Editing an antibody against a cyanobacterial nucleotidyl transferase domain protein

The target is a polymerase nucleotidyl transferase domain-containing protein from Cyanophyceae, possibly a single domain of it.

Target sequence (residues unprefixed): MNINQLIQEKREEIIMIAAKHGASNLRIFGSVARGEADENSDLDLLIDYDSKKRSPWFPLRLIRELETLLGCKVDIVTEQGLKDRIKERVLQEAMRL

Starting antibody Fv (heavy chain H: and light chain L:, each numbered sequentially): VH: QVHLEESGGGLVKPGGSLRLSCVASGFTFDDDYMSWIRQAPGKGLEWLSYIGDPDGETSNADSMKGRFTISRDNARSSLYLQVHSLRVEDTAVYYCAREGGPEDGLQFVLDHWGQGTLVTVSS VL: QSALTQPPSASGTPGQRVTISCSGSSSSGNIRFVHWYQQLPGTAPKLLIYSNSSRGSGVPDRFSGSRSGTSASLAISGLRSEDEADYYCAALNIDSEGYVFGTGTKVTVL

Structure prediction before any mutation:
Amino acid sequence: MNINQLIQEKREEIIMIAAKHGASNLRIFGSVARGEADENSDLDLLIDYDSKKRSPWFPLRLIRELETLLGCKVDIVTEQGLKDRIKERVLQEAMRL
Amino acid sequence: QVHLEESGGGLVKPGGSLRLSCVASGFTFDDDYMSWIRQAPGKGLEWLSYIGDPDGETSNADSMKGRFTISRDNARSSLYLQVHSLRVEDTAVYYCAREGGPEDGLQFVLDHWGQGTLVTVSS
Amino acid sequence: QSALTQPPSASGTPGQRVTISCSGSSSSGNIRFVHWYQQLPGTAPKLLIYSNSSRGSGVPDRFSGSRSGTSASLAISGLRSEDEADYYCAALNIDSEGYVFGTGTKVTVL
Repeated sequence: MNINQLIQEKREEIIMIAAKHGASNLRIFGSVARGEADENSDLDLLIDYDSKKRSPWFPLRLIRELETLLGCKVDIVTEQGLKDRIKERVLQEAMRL
Repeated sequence: QVHLEESGGGLVKPGGSLRLSCVASGFTFDDDYMSWIRQAPGKGLEWLSYIGDPDGETSNADSMKGRFTISRDNARSSLYLQVHSLRVEDTAVYYCAREGGPEDGLQFVLDHWGQGTLVTVSS
Repeated sequence: QSALTQPPSASGTPGQRVTISCSGSSSSGNIRFVHWYQQLPGTAPKLLIYSNSSRGSGVPDRFSGSRSGTSASLAISGLRSEDEADYYCAALNIDSEGYVFGTGTKVTVL
């Protein structure tokens, strides 16, 4: 099963897991968003995070749950965490989940 | 402005008990995660435990083995570590620290530390 | 508790660049976000770098951090005598559900 099919099949579960950890407005960027993903590609997610729900385990537990669900590596970033030199490119290519 | 002050250390014989205290000021204590860390003489840092609020979530290092109990009293802005069945290897400076988050960071970090209180376990 | 591995010491002369490595026992969730603490002699640790590369409050930009794979690095450029201290990396270990500190690196300014 390719990564795009898996993401769409699991879309509601991904959103539910993210919301449990205080994450919303999930957007895909990187190789998956560009249609360049292979079996070794990471899933790169851009999110909004509710700071009132922050814990010492964020985003590690979210990452672990998503990696278990999807069987691939997952990276999580916020707009604030994006480095300035790539921020415009990431926001342009980002696709809402 | 954030200030953490540990107390309750001292000399104790093996098998003894102590209650370590940490008094906090300069922030709203009842929302923050708090940790205890220790450092044996000439050794590195060892994280022991954290406690969150309001649900009182705790996590403990394996080295505590049920001999150490973390607690807090939000009305007194105080964090506690009850230590039982002390051994010579528990000799260390014990630090409390706040697990705060810089506004632009994803993760909490130990962003403010107290000065530490020395526990010496010796016969 | 697993420790993150650091060299026991590093040294340089004033103005030089010193780097300190930090490595975990696993490439997955064990060392994903690395923090660095500075401990001056006789004092409590102070936050230096968080989340791999972000500087703590009041930390000069000659301190920088990075991460690649299972390894993280702290760099001190423009080394000064006041940088003589112990340096610890740290990360949350998702498998043991706790913080893990590195073994510590003593930096000496020659």

All structures and effects on binding are computer predictions, not measurements.

Q: H:Tyr33 rests against the target's Ser55 and Pro56, the H:Gly105 backbone hydrogen-bonds to Arg54, and L:Asp95 forms a salt bridge with Arg64. After H:Y33Q + H:G105T + L:D95Y, does the antibody bind more or less avidly?

A: Less avidly, the prediction suggests, so the starting antibody remains the working design. The antibody shifts, all three positions lose their firm contacts, and H:Tyr50 no longer bonds to Trp57. No single edit can be blamed.

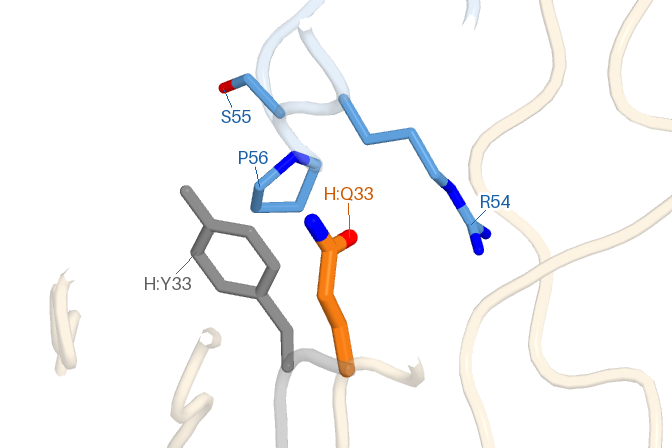
H:Y33Q beside Arg54, Ser55 and Pro56, with the old side chain gray, the new one orange and target residues blue. Here and below, any dashes link polar atoms that lie close in one sampled model; the text follows the consensus of the predictions, so the two can differ.

Q: H:Leu106 lies against Phe58 and Thr78. Is H:L106I an upgrade over the working design?

A: No, it's a predicted sideways move and is not kept. Isoleucine retains Thr78 and trades Phe58 for Pro59, probably an even exchange of nonpolar contact.

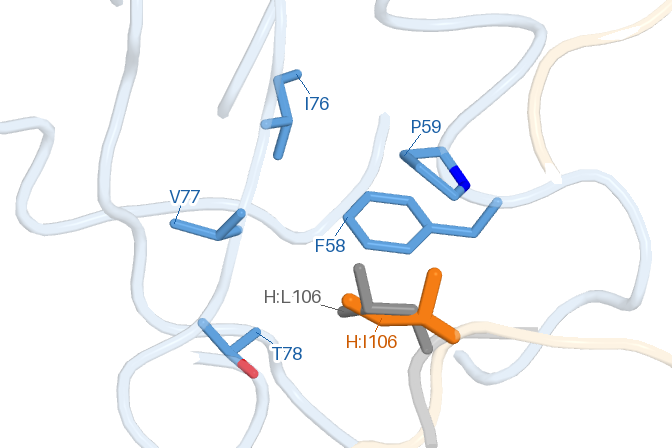
H:L106I near Phe58, Pro59 and Thr78.

Q: H:Phe108 touches Pro56. Could H:F108L cost the antibody some of its grip?

A: No, the modelled grip tightens, and the edit joins the working design. Leucine meets Arg54 and Ser55 as well as Pro56, so it may fit this loop more closely than a flat ring does.

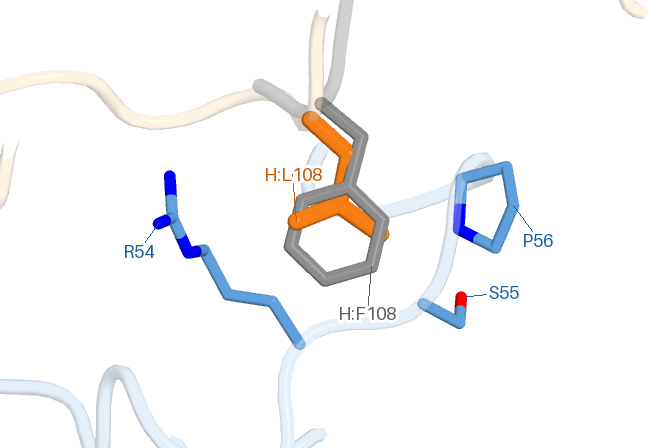
H:F108L near Arg54, Ser55 and Pro56.

Q: H:Pro102 grazes Arg54, while L:Leu92 nestles against Pro56, Trp57 and Leu60. After H:P102A + L:L92I, is binding more or less avid?

A: Less avid, by prediction, and both edits are dropped. Each position keeps its partners, so the contacts don't explain the decline.

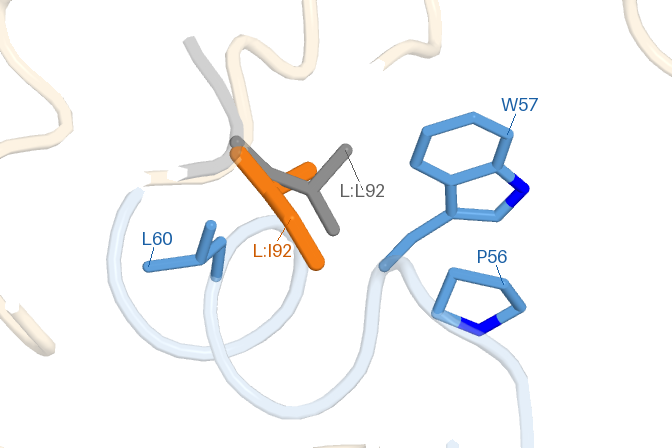
L:L92I near Pro56, Trp57 and Leu60.

Q: The H:Gly105 backbone bonds to Arg54, L:Ser53 hydrogen-bonds to Lys83, and L:Glu97 leans on Trp57. Is H:G105F + L:S53N + L:E97D an upgrade?

A: Yes, it's a predicted upgrade, and all three carry forward. H:Phe105 covers Phe58, Pro59, Ile76 and Thr78, L:Asp97 forms a salt bridge with Arg61, and L:Asn53 makes no lasting contact. Burying a largely hydrophobic patch and pairing charges plausibly outweigh the lost bonds.

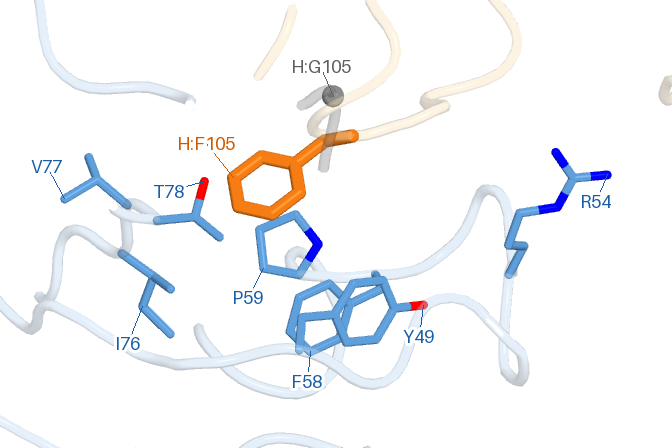
H:G105F near Phe58, Pro59, Ile76 and Thr78.

Q: H:Asp104 hydrogen-bonds to Thr78, L:Gly29 has no stable partner, and L:Leu92 meets Pro56 and Trp57. Could H:D104E + L:G29A + L:L92W cost some grip?

A: Yes, the computed grip loosens greatly, and the mutant is discarded. H:Glu104 keeps Thr78 and adds Tyr49 and Arg54, L:Ala29 stays unengaged, and L:Trp92 trades Pro56 for Leu60. Tryptophan may be too bulky, but the contacts hardly explain so large a loss.

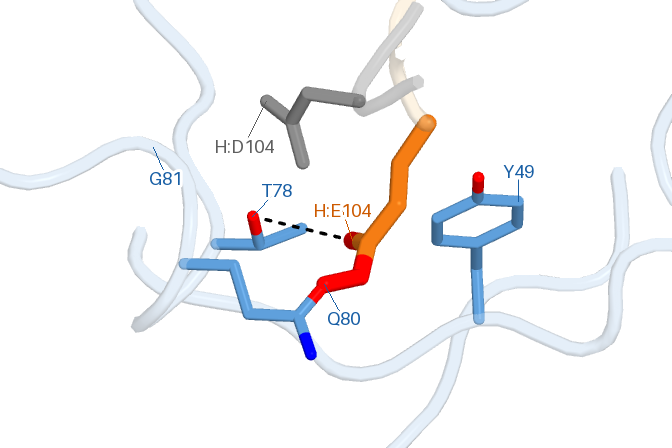
H:D104E near Tyr49, Thr78 and Gln80.

Q: H:Tyr50 hydrogen-bonds to Trp57, and L:Asp95 pairs with Arg64. After H:Y50M + L:D95E, does the antibody bind more or less avidly?

A: Less avidly, as modelled, so neither is kept. L:Glu95 preserves the salt bridge, while H:Met50 sits against Pro56 and Trp57 without the hydrogen bond. The missing hydroxyl may be responsible.

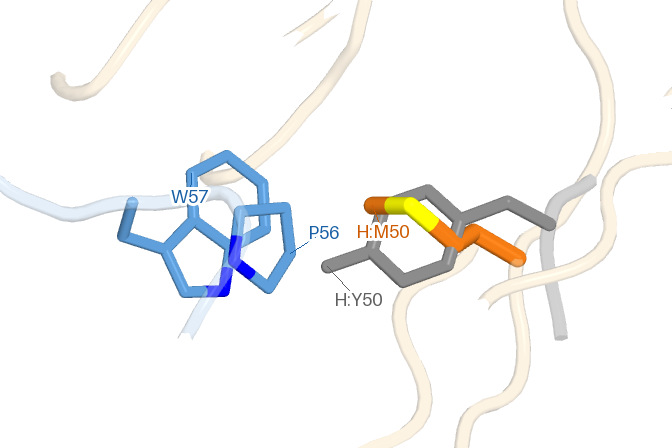
H:Y50M near Pro56 and Trp57.

Q: H:Tyr33 rests on Pro56. Is H:Y33N an upgrade over the working design?

A: No, it's a predicted downgrade, and tyrosine stays. Asparagine only brushes Pro56, and the bond from H:Tyr50 to Trp57 disappears. The ring probably both covers the proline and steadies nearby contacts.

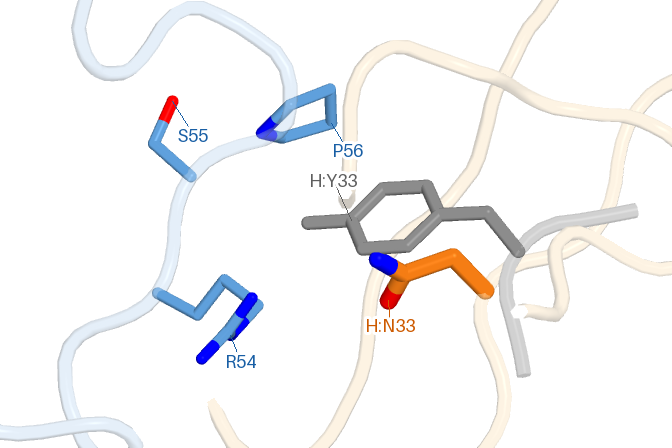
H:Y33N near Arg54, Ser55 and Pro56.

Q: H:Glu57 hydrogen-bonds to the target's Trp57. Could H:E57Y weaken the antibody's grip?

A: Yes, the predicted grip loosens sharply, so glutamate stays. Tyrosine scarcely reaches Trp57, suggesting that its ring cannot replace a well-placed carboxylate as a hydrogen-bond partner.

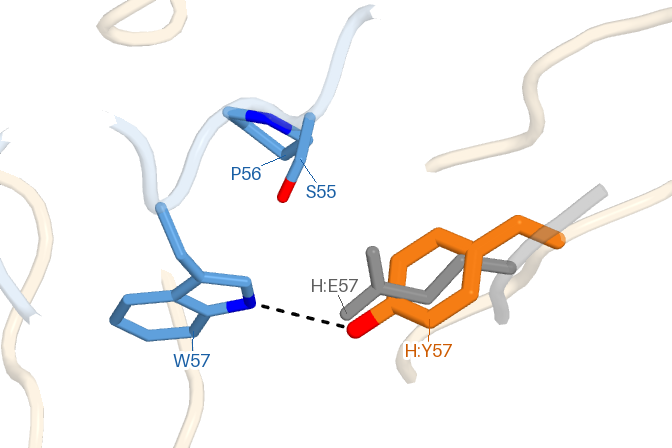
H:E57Y near Ser55, Pro56 and Trp57.

Q: H:Tyr50 bonds to Trp57, and H:Asp104 to Thr78. After H:Y50Q + H:D104Y, is binding more or less avid?

A: Far less avid, the prediction indicates, and both are rejected. H:Gln50 touches Pro56 instead, H:Tyr104 finds no stable partner, and the antibody sits differently. Losing two polar anchors together may let it slip.

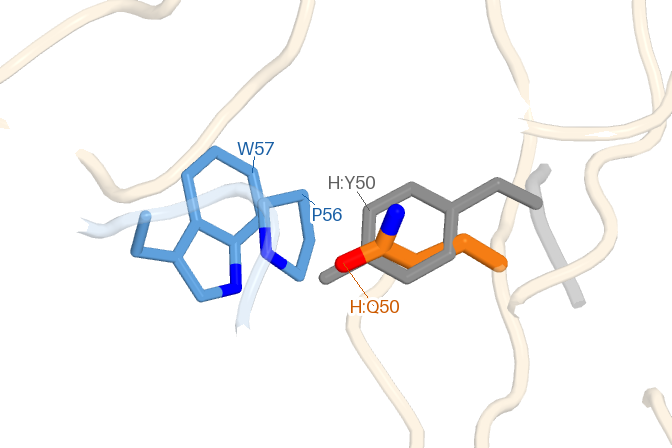
H:Y50Q near Pro56 and Trp57.

Q: H:Leu106 now lies along Arg54, Ser55 and Pro56, and L:Ile94 contacts Trp57, Leu60, Arg61 and Arg64. Is H:L106N + L:I94L an upgrade?

A: No, it's computed to be a sideways move and is left behind. L:Leu94 keeps the same partners, while H:Asn106 only skims Arg54. The packing of H:Leu106 seems dispensable.

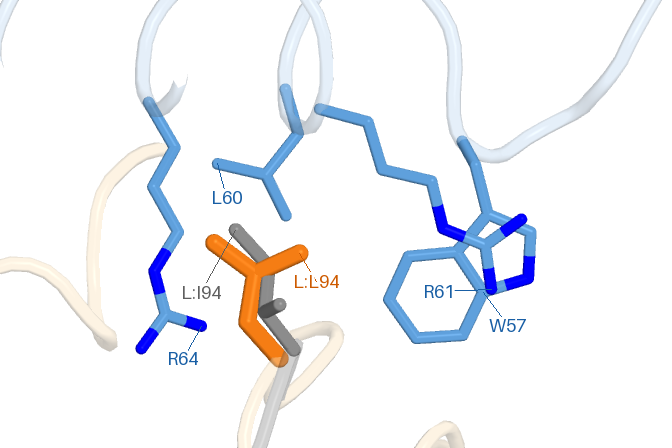
L:I94L near Trp57, Leu60, Arg61 and Arg64.

Q: H:Phe105 covers Phe58, Pro59, Ile76 and Thr78. Could H:F105D cost some grip?

A: Yes, the modelled grip loosens, and phenylalanine stays. Aspartate leaves the patch and just grazes Arg54. This lone edit supports the ring's value, probably because a small charged group suits a hydrophobic surface poorly.

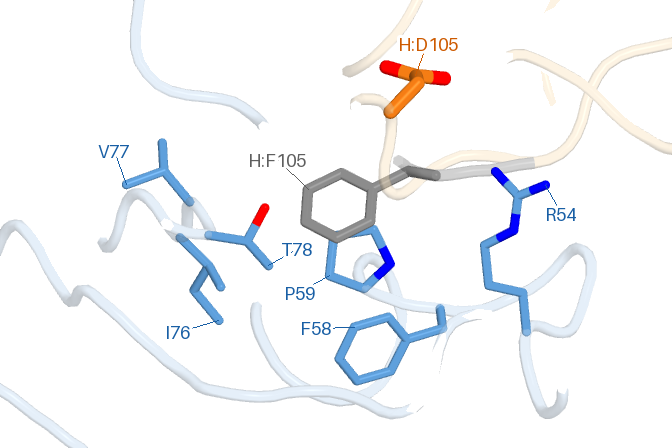
H:F105D near Arg54, Phe58, Pro59 and Ile76.

Q: H:Asp31 has no lasting target contact, and L:Asn30 hydrogen-bonds to Arg64. After H:D31N + L:N30Y, does the antibody bind more or less avidly?

A: Apparently neither; predicted binding looks unchanged, and the working design stands. H:Asn31 remains unengaged, and L:Tyr30 gives up the bond and brushes Leu60. That bond may matter little while L:Asp95 also holds Arg64.

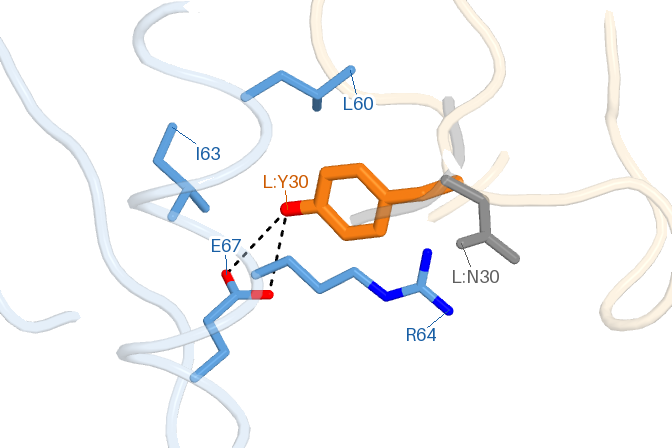
L:N30Y near Leu60, Ile63 and Arg64.

Q: H:Asp104 bonds to Thr78, and L:Phe33 presses on Pro59. Is H:D104I + L:F33R an upgrade?

A: No, it's a large predicted downgrade and is dropped. H:Ile104 only skims Tyr49 and Gln80, L:Arg33 has no firm partner, and the light chain's salt bridges to Arg61 and Arg64 vanish. Each edit may put unsuitable chemistry at its site, nonpolar by threonine and charged by proline.

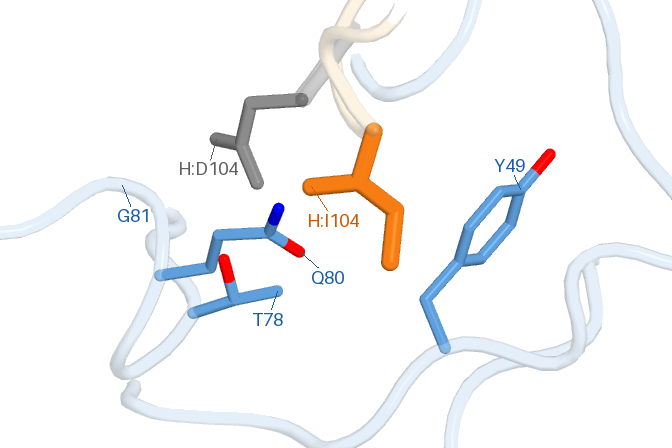
H:D104I near Tyr49, Thr78 and Gln80.

Q: H:Asp104 bonds to Thr78, H:Gln107 bonds backbone to backbone with Pro56, and L:Leu92 meets Pro56 and Trp57. Could H:D104N + H:Q107V + L:L92V cost some grip?

A: Yes, the computed grip loosens greatly, and none is kept. H:Asn104 retains its bond, but H:Val107 loses the backbone link and L:Val92 trades Pro56 for Leu60. A poorer hold on Pro56 is one likely cause, though the lost charge could also matter.

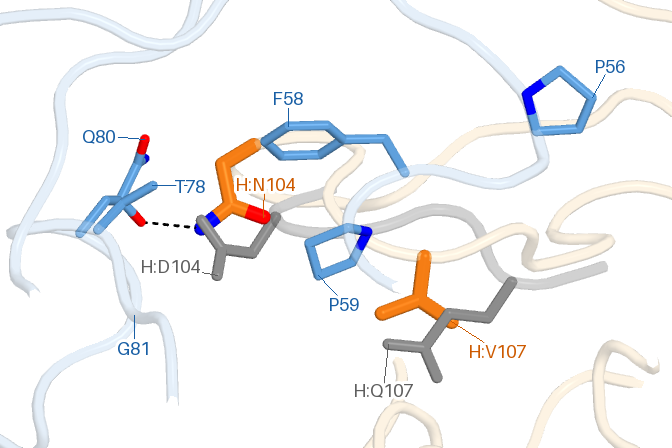
H:D104N + H:Q107V near Pro56, Phe58, Pro59 and Thr78.

Q: H:Tyr33 rests on Pro56, and H:Phe105 on Phe58, Pro59, Ile76 and Thr78. After H:Y33L + H:F105H, is binding more or less avid?

A: Far less avid, by prediction, so both are discarded. H:Leu33 still touches Pro56, but H:His105 makes no stable contact. Its more polar ring probably suits the patch poorly, although losing the tyrosine may contribute.

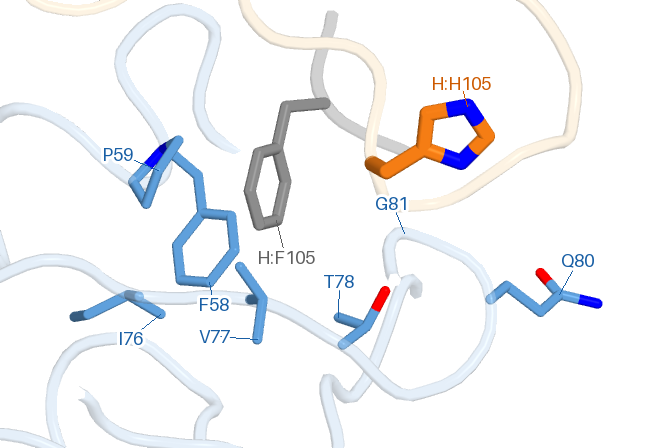
H:F105H near Phe58, Pro59, Ile76 and Thr78.

Q: H:Gln107 shares a backbone hydrogen bond with Pro56, and L:Gly29 has no stable partner. Is H:Q107L + L:G29D an upgrade over the working design?

A: Yes, it's a predicted upgrade, and both are adopted. H:Leu107 keeps the backbone bond and adds contact with Leu60. L:Asp29 forms a salt bridge with Arg64 despite lying near the like-charged Glu67. Either new hold on this helix could explain the gain.

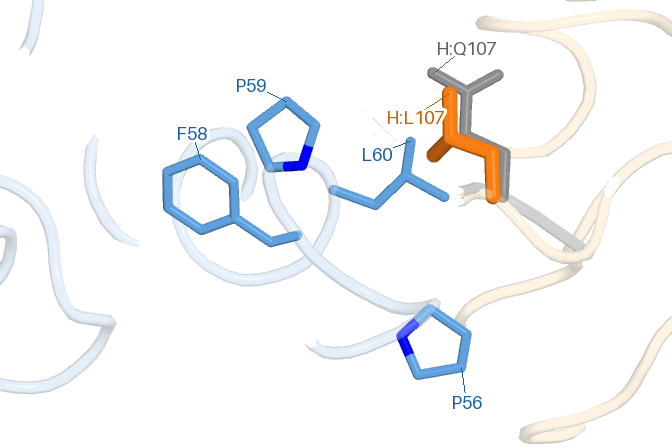
H:Q107L near Pro56, Pro59 and Leu60.

The best design overall carries H:G105F + H:Q107L + H:F108L + L:G29D + L:S53N + L:E97D and is predicted to bind far better than the starting antibody, with a confidently modelled interface.

Final sequence: VH: QVHLEESGGGLVKPGGSLRLSCVASGFTFDDDYMSWIRQAPGKGLEWLSYIGDPDGETSNADSMKGRFTISRDNARSSLYLQVHSLRVEDTAVYYCAREGGPEDFLLLVLDHWGQGTLVTVSS VL: QSALTQPPSASGTPGQRVTISCSGSSSSDNIRFVHWYQQLPGTAPKLLIYSNNSRGSGVPDRFSGSRSGTSASLAISGLRSEDEADYYCAALNIDSDGYVFGTGTKVTVL

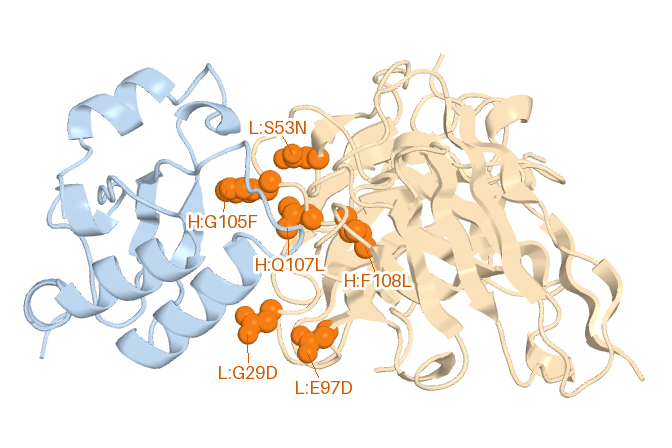
The final complex, with the target pale blue, the antibody pale orange and side chains that differ from the start as orange spheres.

The predictions favor hydrophobic cover from Pro56 to Leu60. Single edits support H:Phe105 on the patch around Phe58 and Ile76, and H:Leu108 and H:Tyr33 on Pro56. H:Leu107, L:Phe33, L:Leu92 and L:Ile94 complete the cover, though none was tested alone. Around it, the favored design places hydrogen-bond partners at Trp57 (H:Tyr50 and H:Glu57) and Thr78 (H:Asp104), and keeps the backbone bond from H:Leu107 to Pro56. It meets the helix with opposite charges: L:Asp29 and L:Asp95 at Arg64, L:Asp97 at Arg61, and L:Arg32 at Glu67.

The predictions argue against polar or charged replacements for H:Phe105, small polar ones for H:Tyr33, and edits that break the bonds to Trp57. H:Asp104 and L:Leu92 also look best left alone, since every mutant changing either was predicted to bind worse, although always alongside other edits.